# Nanobody design against a putative phage metallopeptidase: problems and solutions

Target: Putative phage metallopeptidase domain-containing protein (the sequence may be one domain of it).

Target sequence: MSIINKMRYEFAPDLQSIMEDVSKAIFPKVRIDRVRCFRSYGSSSKMTIARCHTIGKLIQKAMNVPPFYALEFISERFDKLDKEEQLKIIIHEIMHIPMSFGGGFRHHDHVCERNIQQKYRLYKKHQLHQLNNFEENLQAGQNERKEKENFFRF

Starting binder, a nanobody (VHH): QVQLQESGGGLVQAGGSLRLSCAASERNSKRLVFGWFRQGPGKEREFAAAISPFGFIEYYADSVKGRFTISRDNDKNTVYLQMNSLKPDDTAVYYCAARPPSKKYRRTDPSSYDYWGQGTQVTVSS

Structure prediction before any mutation:
């Protein structure tokens, strides 16, 4: 039996929704209408949990098509992770997308564990603000601005 | 429009545990903030716990922190409140509530939530 004949990809609405929320919160230059999330099944890879796919810049130009990214999550390994690890993997795959959104992949030295953890904490902070009282958050922001303005009066 | 239905309430001895469930009617409910509120006899409705969209952040009132755990199952559109080490003071009608996430944040009071369940009674005997 050929495993290749049973390899398949399915659009993942649950992961798509998370990717869109994460991108809107902490990756504002990502064009979410140009990114689609999929689960894959029957992968032969033993170590890979997710992949970021795109068309290279030369092929984009040759075909006259805009950039487009497919984020693949390998079901056999990804679905076993707890929610926090799944979120970190999703952030990791978004981080491969260049800030210009011009095509290709962001350089690997910008996609490291420290930077992933930083983005993860930023997203969780954004989510915590959605639970908190508006008046408390507004007052803290106003005090911060006043302190910065006073600092620059000299 | 979102409809919320609580279940799992009942009578339990002090020190015991209960798990409340809140089923949401809409598939898009995973983008909502969910909260649990409770109203004890002769008291105003008070906040107990909340959970962010997709379940990544949990927030608890001091009175239940460490004893209660809020969680959600995105596949079942259901939010849970696991209540451990229950005390007679935990006796209340427990309500599930939901709101969209917002840049305009409000205190964790009932007026911030748009959708409410009917409530489920929890009674903790000494």
């Amino acid at each position: 039996m050929s495993i290749i004949n049973k390899m398949r990809y399915e659009f993942a609405p649950d992961l798509q929704s998370i990717m869109e929320d994460v991108s809107k919160a902490i990756f504002p230059k990502v064009r979410i209408d140009r990114v689609r999330c999929f689960r894959s099944y029957g992968s032969s890879s033993k170590m890979t949990i997710a992949r970021c796919h795109t068309i290279g810049k030369l092929i984009q130009k040759a075909m006259n098509v805009p950039p487009f990214y497919a984020l693949e999550f390998i079901s056999e390994r990804f679905d076993k992770l707890d929610k926090e690890e799944q979120l970190k993997i999703i952030i990791h795959e978004i981080m491969h997308i260049p800030m210009s959104f011009g095509g290709g992949f962001r350089h690997h030295d910008h996609v490291c564990e420290r930077n992933i953890q930083q983005k993860y904490r930023l997203y969780k902070k954004h989510q915590l603000h959605q639970l908190n009282n508006f008046e408390e958050n507004l007052q803290a922001g106003q005090n911060e601005r006043k302190e910065k303005e006073n600092f620059f009066r000299f | 429009q979102v409809q919320l239905q609580e279940s799992g309430g009942g009578l339990v001895q002090a020190g015991g545990s209960l798990r409340l469930s809140c089923a949401a009617s809409e598939r898009n409910s995973k983008r909502l903030v969910f909260g649990w509120f409770r109203q004890g006899p002769g008291k105003e409705r008070e906040f107990a716990a909340a959970i962010s969209p997709f379940g990544f952040i949990e927030y608890y009132a001091d009175s239940v922190k460490g004893r209660f755990t809020i969680s959600r199952d995105n596949d079942k559109n259901t939010v849970y409140l696991q209540m451990n080490s229950l005390k007679p003071d935990d006796t209340a009608v427990y309500y599930c509530a939901a709101r969209p996430p917002s840049k305009k944040y409000r205190r964790t009071d009932p007026s911030s939530y748009d959708y409410w369940g009917q409530g489920t009674q929890v009674t903790v005997s000494s």

Every structure and every outcome given here is computed by a model; none is measured in an experiment.

1. Problem: Is the Gly55Ala mutant, altered in CDR2 of the binder, a weaker or stronger partner for the target than the starting design? Solution: Weaker, the prediction says, so the starting design remains the working design. Residues are counted straight along each chain as shown. Neither the working design nor the mutant has a confidently modelled pose, so no contact at position 55 can be compared. The mutation adds only a methyl group, and the structures don't explain the predicted loss.

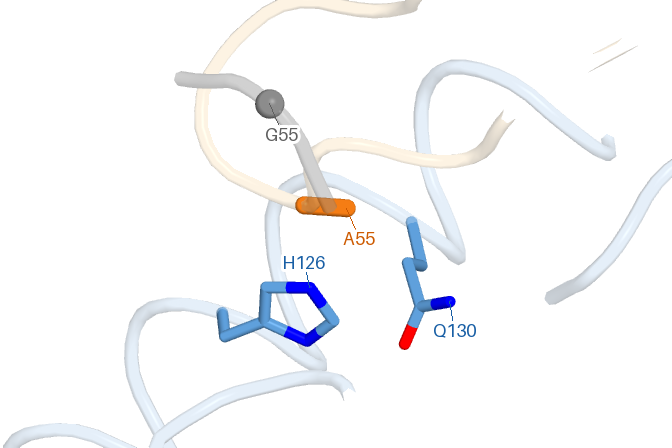
Close-up of Gly55Ala, with the old binder laid onto the new pose: old side chain gray, new one orange, and target residues His126 and Gln130 blue. Only one of the repeated predictions is pictured each time, with dashes for its possible hydrogen bonds; the text goes by what most predictions agree on, which may be fewer bonds.

2. Problem: I am working through a panel of mutants and would appreciate your view: does Val33Leu, in CDR1, make the binder stick better to the target? Solution: No, it is predicted to make binding worse, and the working design stays as it is. Both side chains are greasy, and leucine is one carbon larger. With no reliable pose before or after the mutation, the contacts can't say why the larger residue does less well.

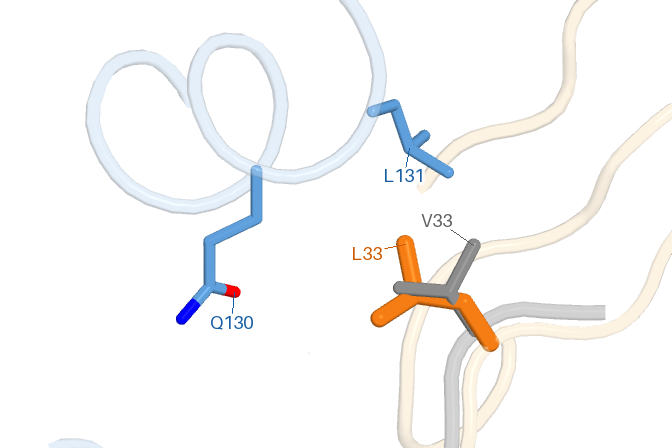
Close-up of Val33Leu with target residues Gln130 and Leu131.

3. Problem: Could you give your best estimate of whether Ser52Lys, in CDR2, strengthens, weakens or preserves binding? Solution: Weakens, by this prediction, and the mutation is dropped. It swaps a small polar side chain for a long, positively charged one. The interface is still not placed with confidence in either design, so the cause stays open.

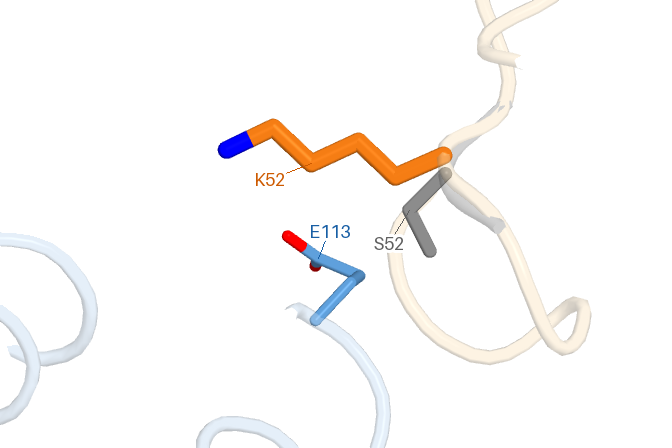
Close-up of Ser52Lys, with the old binder laid onto the new pose, and target residue Glu113.

4. Problem: Label the Tyr105Gly mutant, changed in CDR3, as gain, loss or neutral with respect to binding. Solution: Gain, by prediction, and this mutant becomes the working design. A confident pose now appears where the starting design has none. In it, the backbone of binder Gly105 hydrogen-bonds to the backbone of target Asn133. Perhaps losing the bulky tyrosine ring lets the loop come this close, though that is an inference.

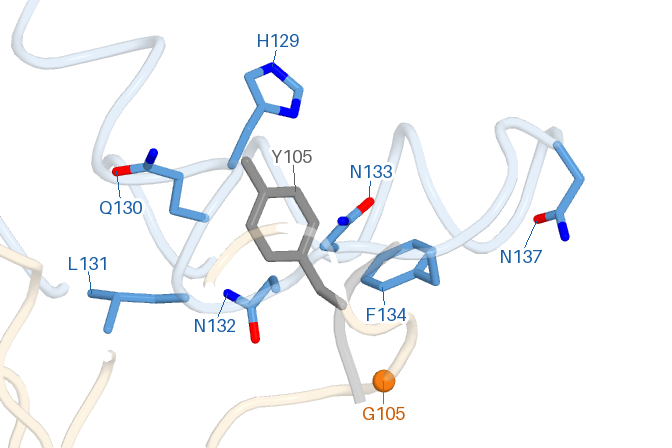
Close-up of Tyr105Gly with target residues including Gln130, Leu131, Asn132, Asn133 and Phe134.

5. Problem: Is the triple mutant Ser52Asp, Tyr59Trp (both CDR2) and Gly105Ala (CDR3) a weaker or stronger partner for the target? Solution: Much weaker, it is predicted, and the working design is kept. There, Ser52 hydrogen-bonds to target Gln127 and rests against Leu131, Gly105 makes its backbone bond to Asn133, and Tyr59 has no lasting contact. The mutant loses its confident pose altogether. An acid beside Leu131 may be unwelcome, but the three mutations come together and none can be singled out.

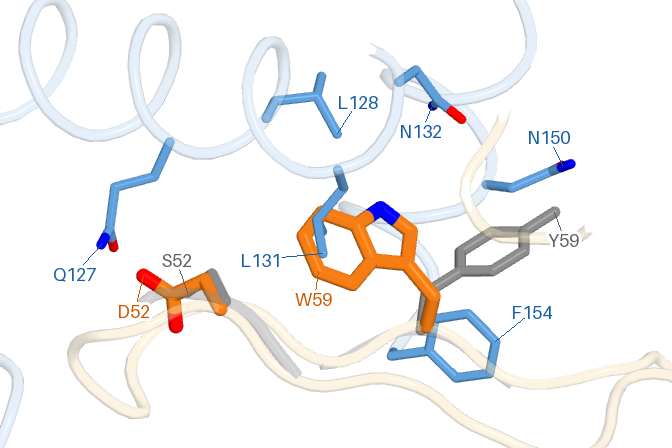
Close-up of Tyr59Trp and Ser52Asp, with the mutant laid onto the earlier design's pose, and target residues including Gln127, Leu128, Leu131 and Asn132.

6. Problem: Does combining Arg31Leu (CDR1), Phe54Ile (CDR2) and Arg99Ser (CDR3) make the binder hold the target better? Solution: No, binding is predicted to become far worse, and the mutations are not kept. In the working design, Arg31 forms a salt bridge with target Glu20, although Lys24, of like charge, is also near. Phe54 lies against Ser17, Ile18 and Asp21, and the Arg99 side chain hydrogen-bonds to the backbone of Gln130 and Leu131. The mutant has no dependable pose. Removing two charges and an aromatic ring at once plausibly costs much of this, but the shares can't be separated.

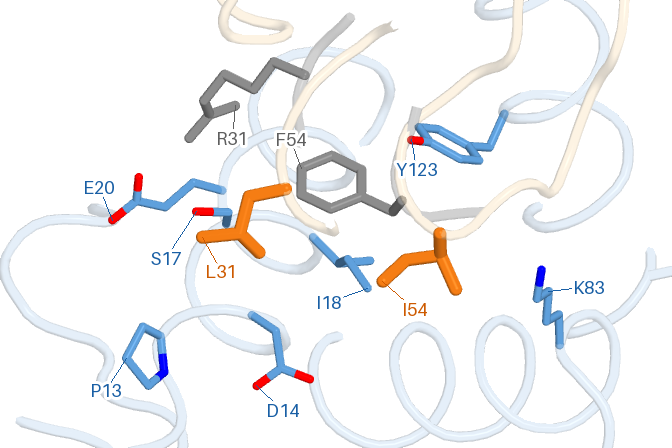
Close-up of Phe54Ile and Arg31Leu with target residues including Ser17, Ile18, Glu20 and Tyr123.

7. Problem: What is your best estimate for Ile57Val, in CDR2: does it strengthen, weaken or preserve binding? Solution: It strengthens binding, by this prediction, and the mutant becomes the working design. Ile57 packs against target Lys124, Gln127, Leu128, Leu131 and Phe151. The smaller Val57 keeps the first four and gives up Phe151. The side chain stays greasy, which suits the leucines, but the contacts alone don't show why a shorter list should be better.

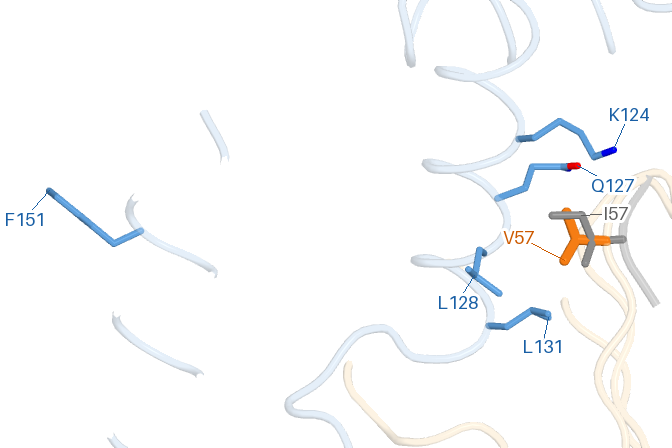
Close-up of Ile57Val with target residues Lys124, Gln127, Leu128, Leu131 and Phe151.

8. Problem: Label the Pro53Asn mutant, changed in CDR2, as gain, loss or neutral. Solution: Loss, by prediction, so proline stays in the working design. Pro53 hydrogen-bonds to target Gln127 through its backbone and leans on Gln130. Asn53 keeps the backbone bond and adds side-chain hydrogen bonds to Asp21 and Gln127, while Arg31 gains one to Ser17. Elsewhere, Phe56 leaves Lys124, Asp75 is no longer near like-charged Asp14, and Arg99 loses its bond to the backbone of Gln130. That last loss may outweigh the new bonds, but this is only an inference.

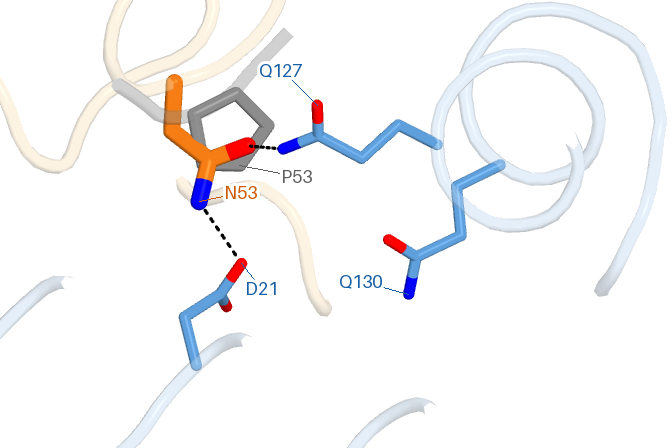
Close-up of Pro53Asn with target residues Asp21, Gln127 and Gln130.

9. Problem: Is the mutant carrying Ala50Met, Ser52Thr (both CDR2) and Lys104Asn (CDR3) a weaker or stronger partner? Solution: Much weaker, according to the prediction, and the working design stands. In that design, Ser52 hydrogen-bonds to target Gln127 and packs on it and Leu131, while Ala50 and Lys104 only graze Leu131 and Asn133. No confident pose survives the mutations. Methionine is far bulkier than alanine and may crowd the site, yet the trial can't assign the blame.

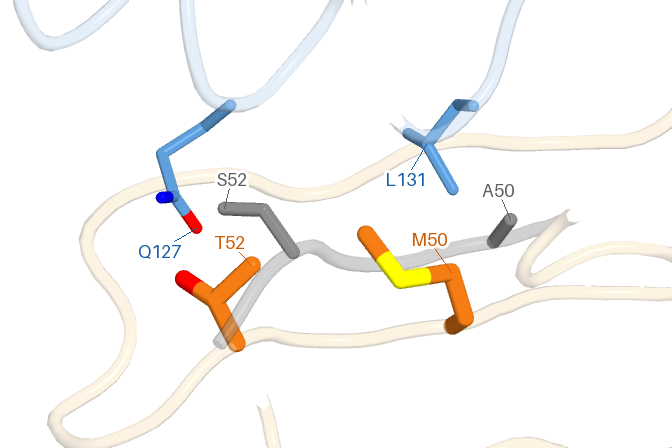
Close-up of Ser52Thr and Ala50Met with target residues Gln127 and Leu131.

10. Problem: Do Lys30Leu (CDR1), Phe54Glu (CDR2) and Gly105Leu (CDR3), taken together, improve the binder's grip? Solution: No, they are predicted to make it far worse, and none is carried forward. Phe54 lies against target Ser17, Ile18 and Asp21, Gly105 bonds backbone to backbone with Asn133, and Lys30 makes only slight contact with Ser17. The mutant's pose is not confident. A glutamate at 54 would bring negative charge towards Asp21, a likely handicap, but its effect isn't isolated here.

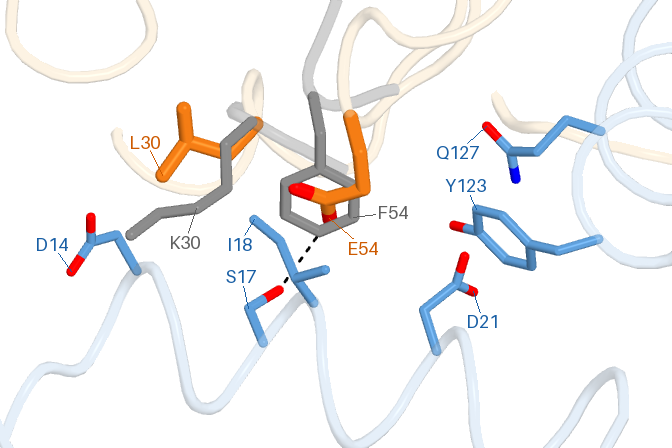
Close-up of Phe54Glu and Lys30Leu with target residues including Ser17, Ile18, Asp21 and Tyr123.

11. Problem: Would you expect Pro53Asn (CDR2) with Thr108Ser and Ser112Gly (both CDR3) to strengthen, weaken or preserve binding? Solution: Strengthen, the model predicts, and the triple mutant becomes the working design. Asn53 again hydrogen-bonds to target Asp21 and Gln127 and keeps its backbone bond to Gln127. Ser108 now packs on Asn133, Arg31 bonds to Ser17, and Tyr59 reaches Leu128 and Leu131. Phe56 loses Lys124, Pro101 loses Gln130, and Asp75 moves away from like-charged Asp14. Position 112 touches nothing lasting before or after. Since Pro53Asn alone is predicted to be worse, the gain seems to need its companions, but which one matters is unresolved.

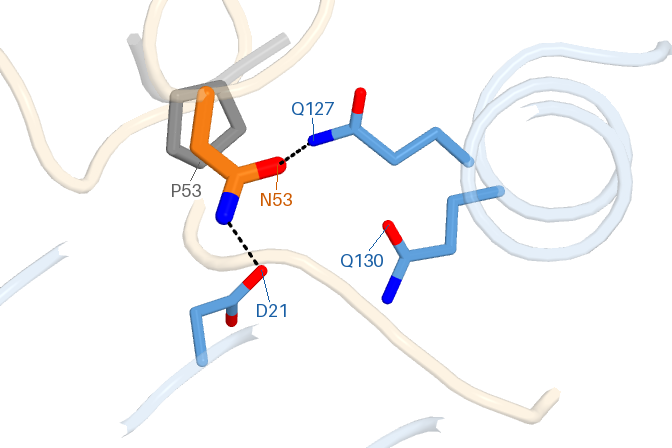
Close-up of Pro53Asn with target residues Asp21, Gln127 and Gln130.

12. Problem: Label the Lys30Ala mutant, changed in CDR1, as gain, loss or neutral. Solution: Gain, by prediction, and it becomes the working design. Neither Lys30 nor Ala30 has a steady contact with the target. The mutation removes a positive charge and a long, flexible chain, but the contacts don't explain the benefit.

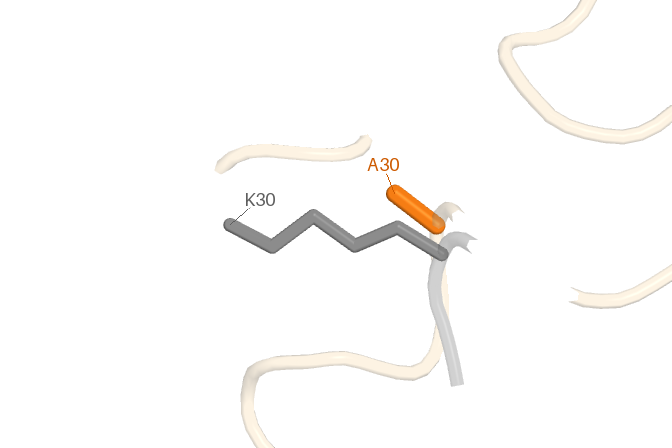
Close-up of Lys30Ala, with no target residue close enough to be drawn.

13. Problem: Is the Tyr59Phe mutant, altered in CDR2, a weaker or stronger partner for the target? Solution: Apparently neither; predicted binding is about the same, and tyrosine is retained. Tyr59 lightly touches target Leu128 and Leu131, whereas Phe59 packs on Leu131 and Asn132. Arg31 also gains a salt bridge with Glu20. The aromatic ring is kept and only a hydroxyl goes, which fits a small effect.

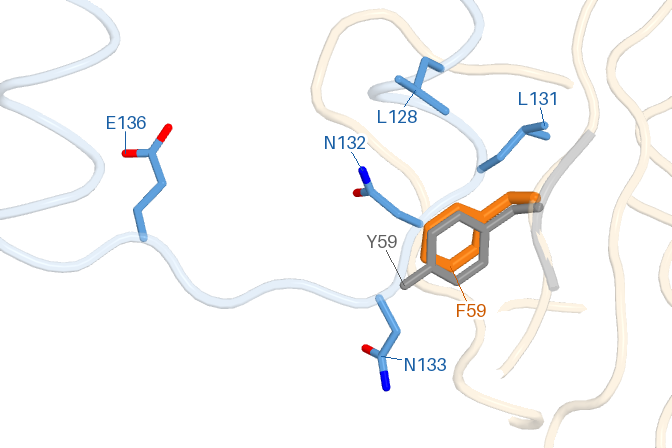
Close-up of Tyr59Phe with target residues Leu128, Leu131, Asn132, Asn133 and Glu136.

14. Problem: Does Val33Ile, in CDR1, make the binder stick better? Solution: No, binding is predicted to stay roughly where it was, and the working design keeps valine. Val33 packs on target Leu131; Ile33 does the same and also reaches Gln130. Both are greasy and branched close to the backbone, so the swap is a mild one.

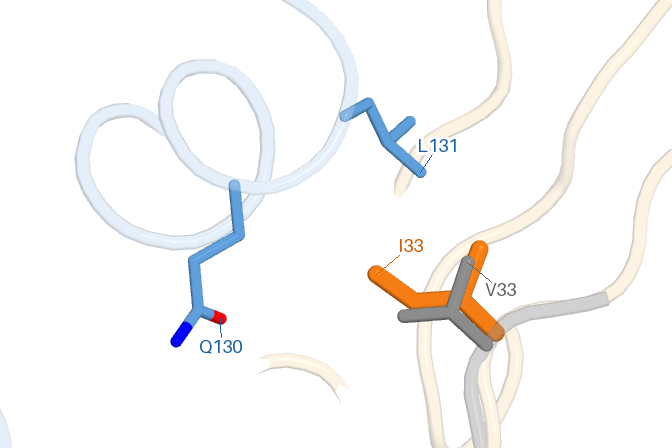
Close-up of Val33Ile with target residues Gln130 and Leu131.

15. Problem: What is your estimate for Ser52Arg and Asn53Gln (both CDR2) with Arg107Asn (CDR3): stronger, weaker or unchanged binding? Solution: Far weaker, by this prediction, and the mutations are set aside. In the working design, Ser52 bonds to target Gln127 and packs on it and Leu131, Asn53 bonds to Asp21 and Gln127, and Arg107 both bonds to and packs on Asn132. The mutant has no trustworthy pose. A large charged arginine may not fit where small Ser52 sits, but the three effects remain entangled.

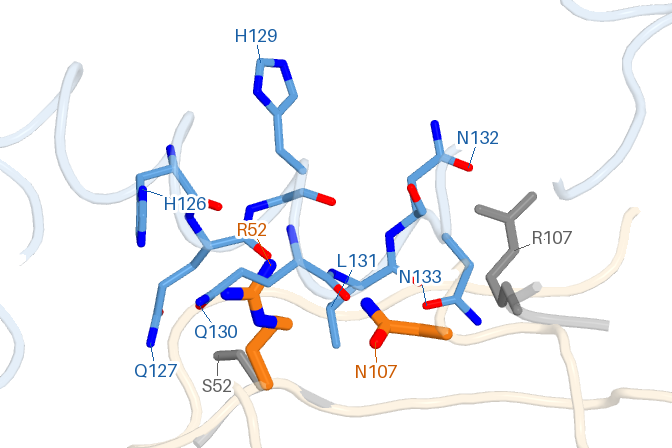
Close-up of Arg107Asn and Ser52Arg, with the mutant laid onto the earlier design's pose, and target residues including Gln127, Gln130, Leu131 and Asn132.

16. Problem: Label the Ser111Gly mutant, changed in CDR3, as gain, loss or neutral. Solution: Neutral, by prediction, and serine stays in the working design. Neither residue has a lasting contact with the target, which agrees with the lack of effect.

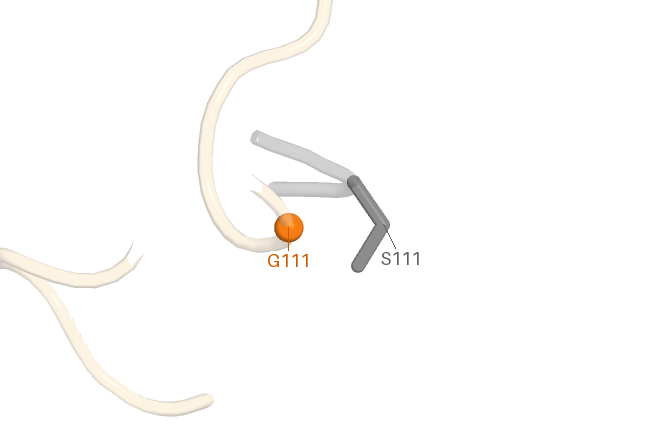
Close-up of Ser111Gly, with no target residue close enough to be drawn.

17. Problem: Is the Lys103Arg mutant, altered in CDR3, a weaker or stronger partner? Solution: Neither, it is predicted, and the working design is unchanged. Lys103 only brushes target Asn133, and Arg103 has no steady contact. The positive charge is preserved, and there is little contact to lose.

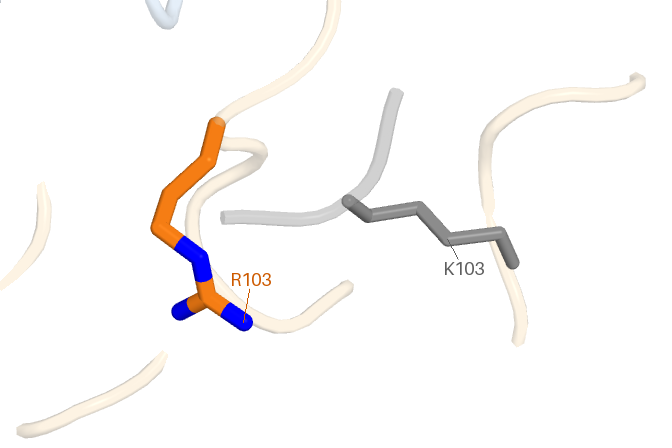
Close-up of Lys103Arg, with the old binder laid onto the new pose and no target residue close enough to be drawn.

The best design overall is the Lys30Ala mutant, which also carries Pro53Asn, Ile57Val, Tyr105Gly, Thr108Ser and Ser112Gly. It is predicted to bind far better than the starting design, through a confidently modelled interface.

Best design sequence: QVQLQESGGGLVQAGGSLRLSCAASERNSARLVFGWFRQGPGKEREFAAAISNFGFVEYYADSVKGRFTISRDNDKNTVYLQMNSLKPDDTAVYYCAARPPSKKGRRSDPSGYDYWGQGTQVTVSS

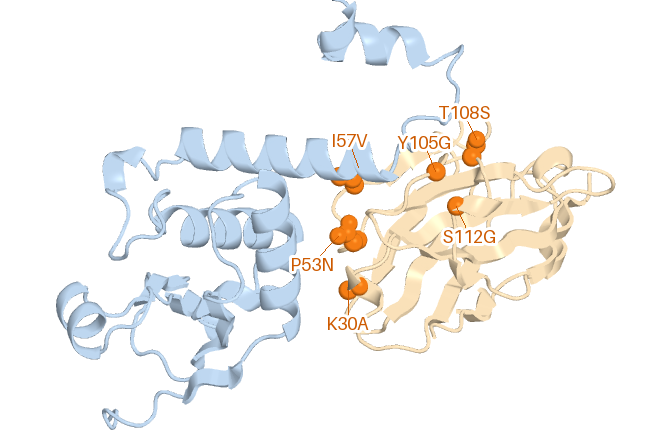
The whole final complex, with the target pale blue, the binder pale orange, and the side chains that differ from the start as orange spheres.

What this target wants from a binder

The predictions favor a CDR2 that is greasy and aromatic in places and small and polar in others. Phe54 lies against target Ser17, Ile18 and Asp21, and Phe56 against Ile18, Lys83, Leu87, Tyr123 and Gln127. Phe56 is never mutated, so its importance is inferred from contacts alone. Position 57 suits a compact greasy residue, with valine predicted to beat isoleucine. Position 52 holds a small serine bonded to Gln127; lysine is predicted to be worse there, though tested before a confident pose exists, while aspartate, threonine and arginine fail only in company. Asn53 bonds to Asp21 and Gln127, but its predicted benefit depends on the accompanying changes.

In CDR1, Val33 packs on Leu131. Isoleucine is tolerated, and leucine is predicted to be worse in the starting design. Arg31 bonds to Ser17, and alanine is preferred to lysine at 30. In CDR3, Arg99 and Arg107 offer long polar side chains to the stretch from Gln130 to Asn133, and glycine is favored over tyrosine at 105.

The predictions advise against bulk at 105 and a long charged chain at 52. They also counsel caution about replacing several contact residues at once: every such mutant here loses its confident pose, except the one that changes Pro53 together with two residues lacking steady contacts.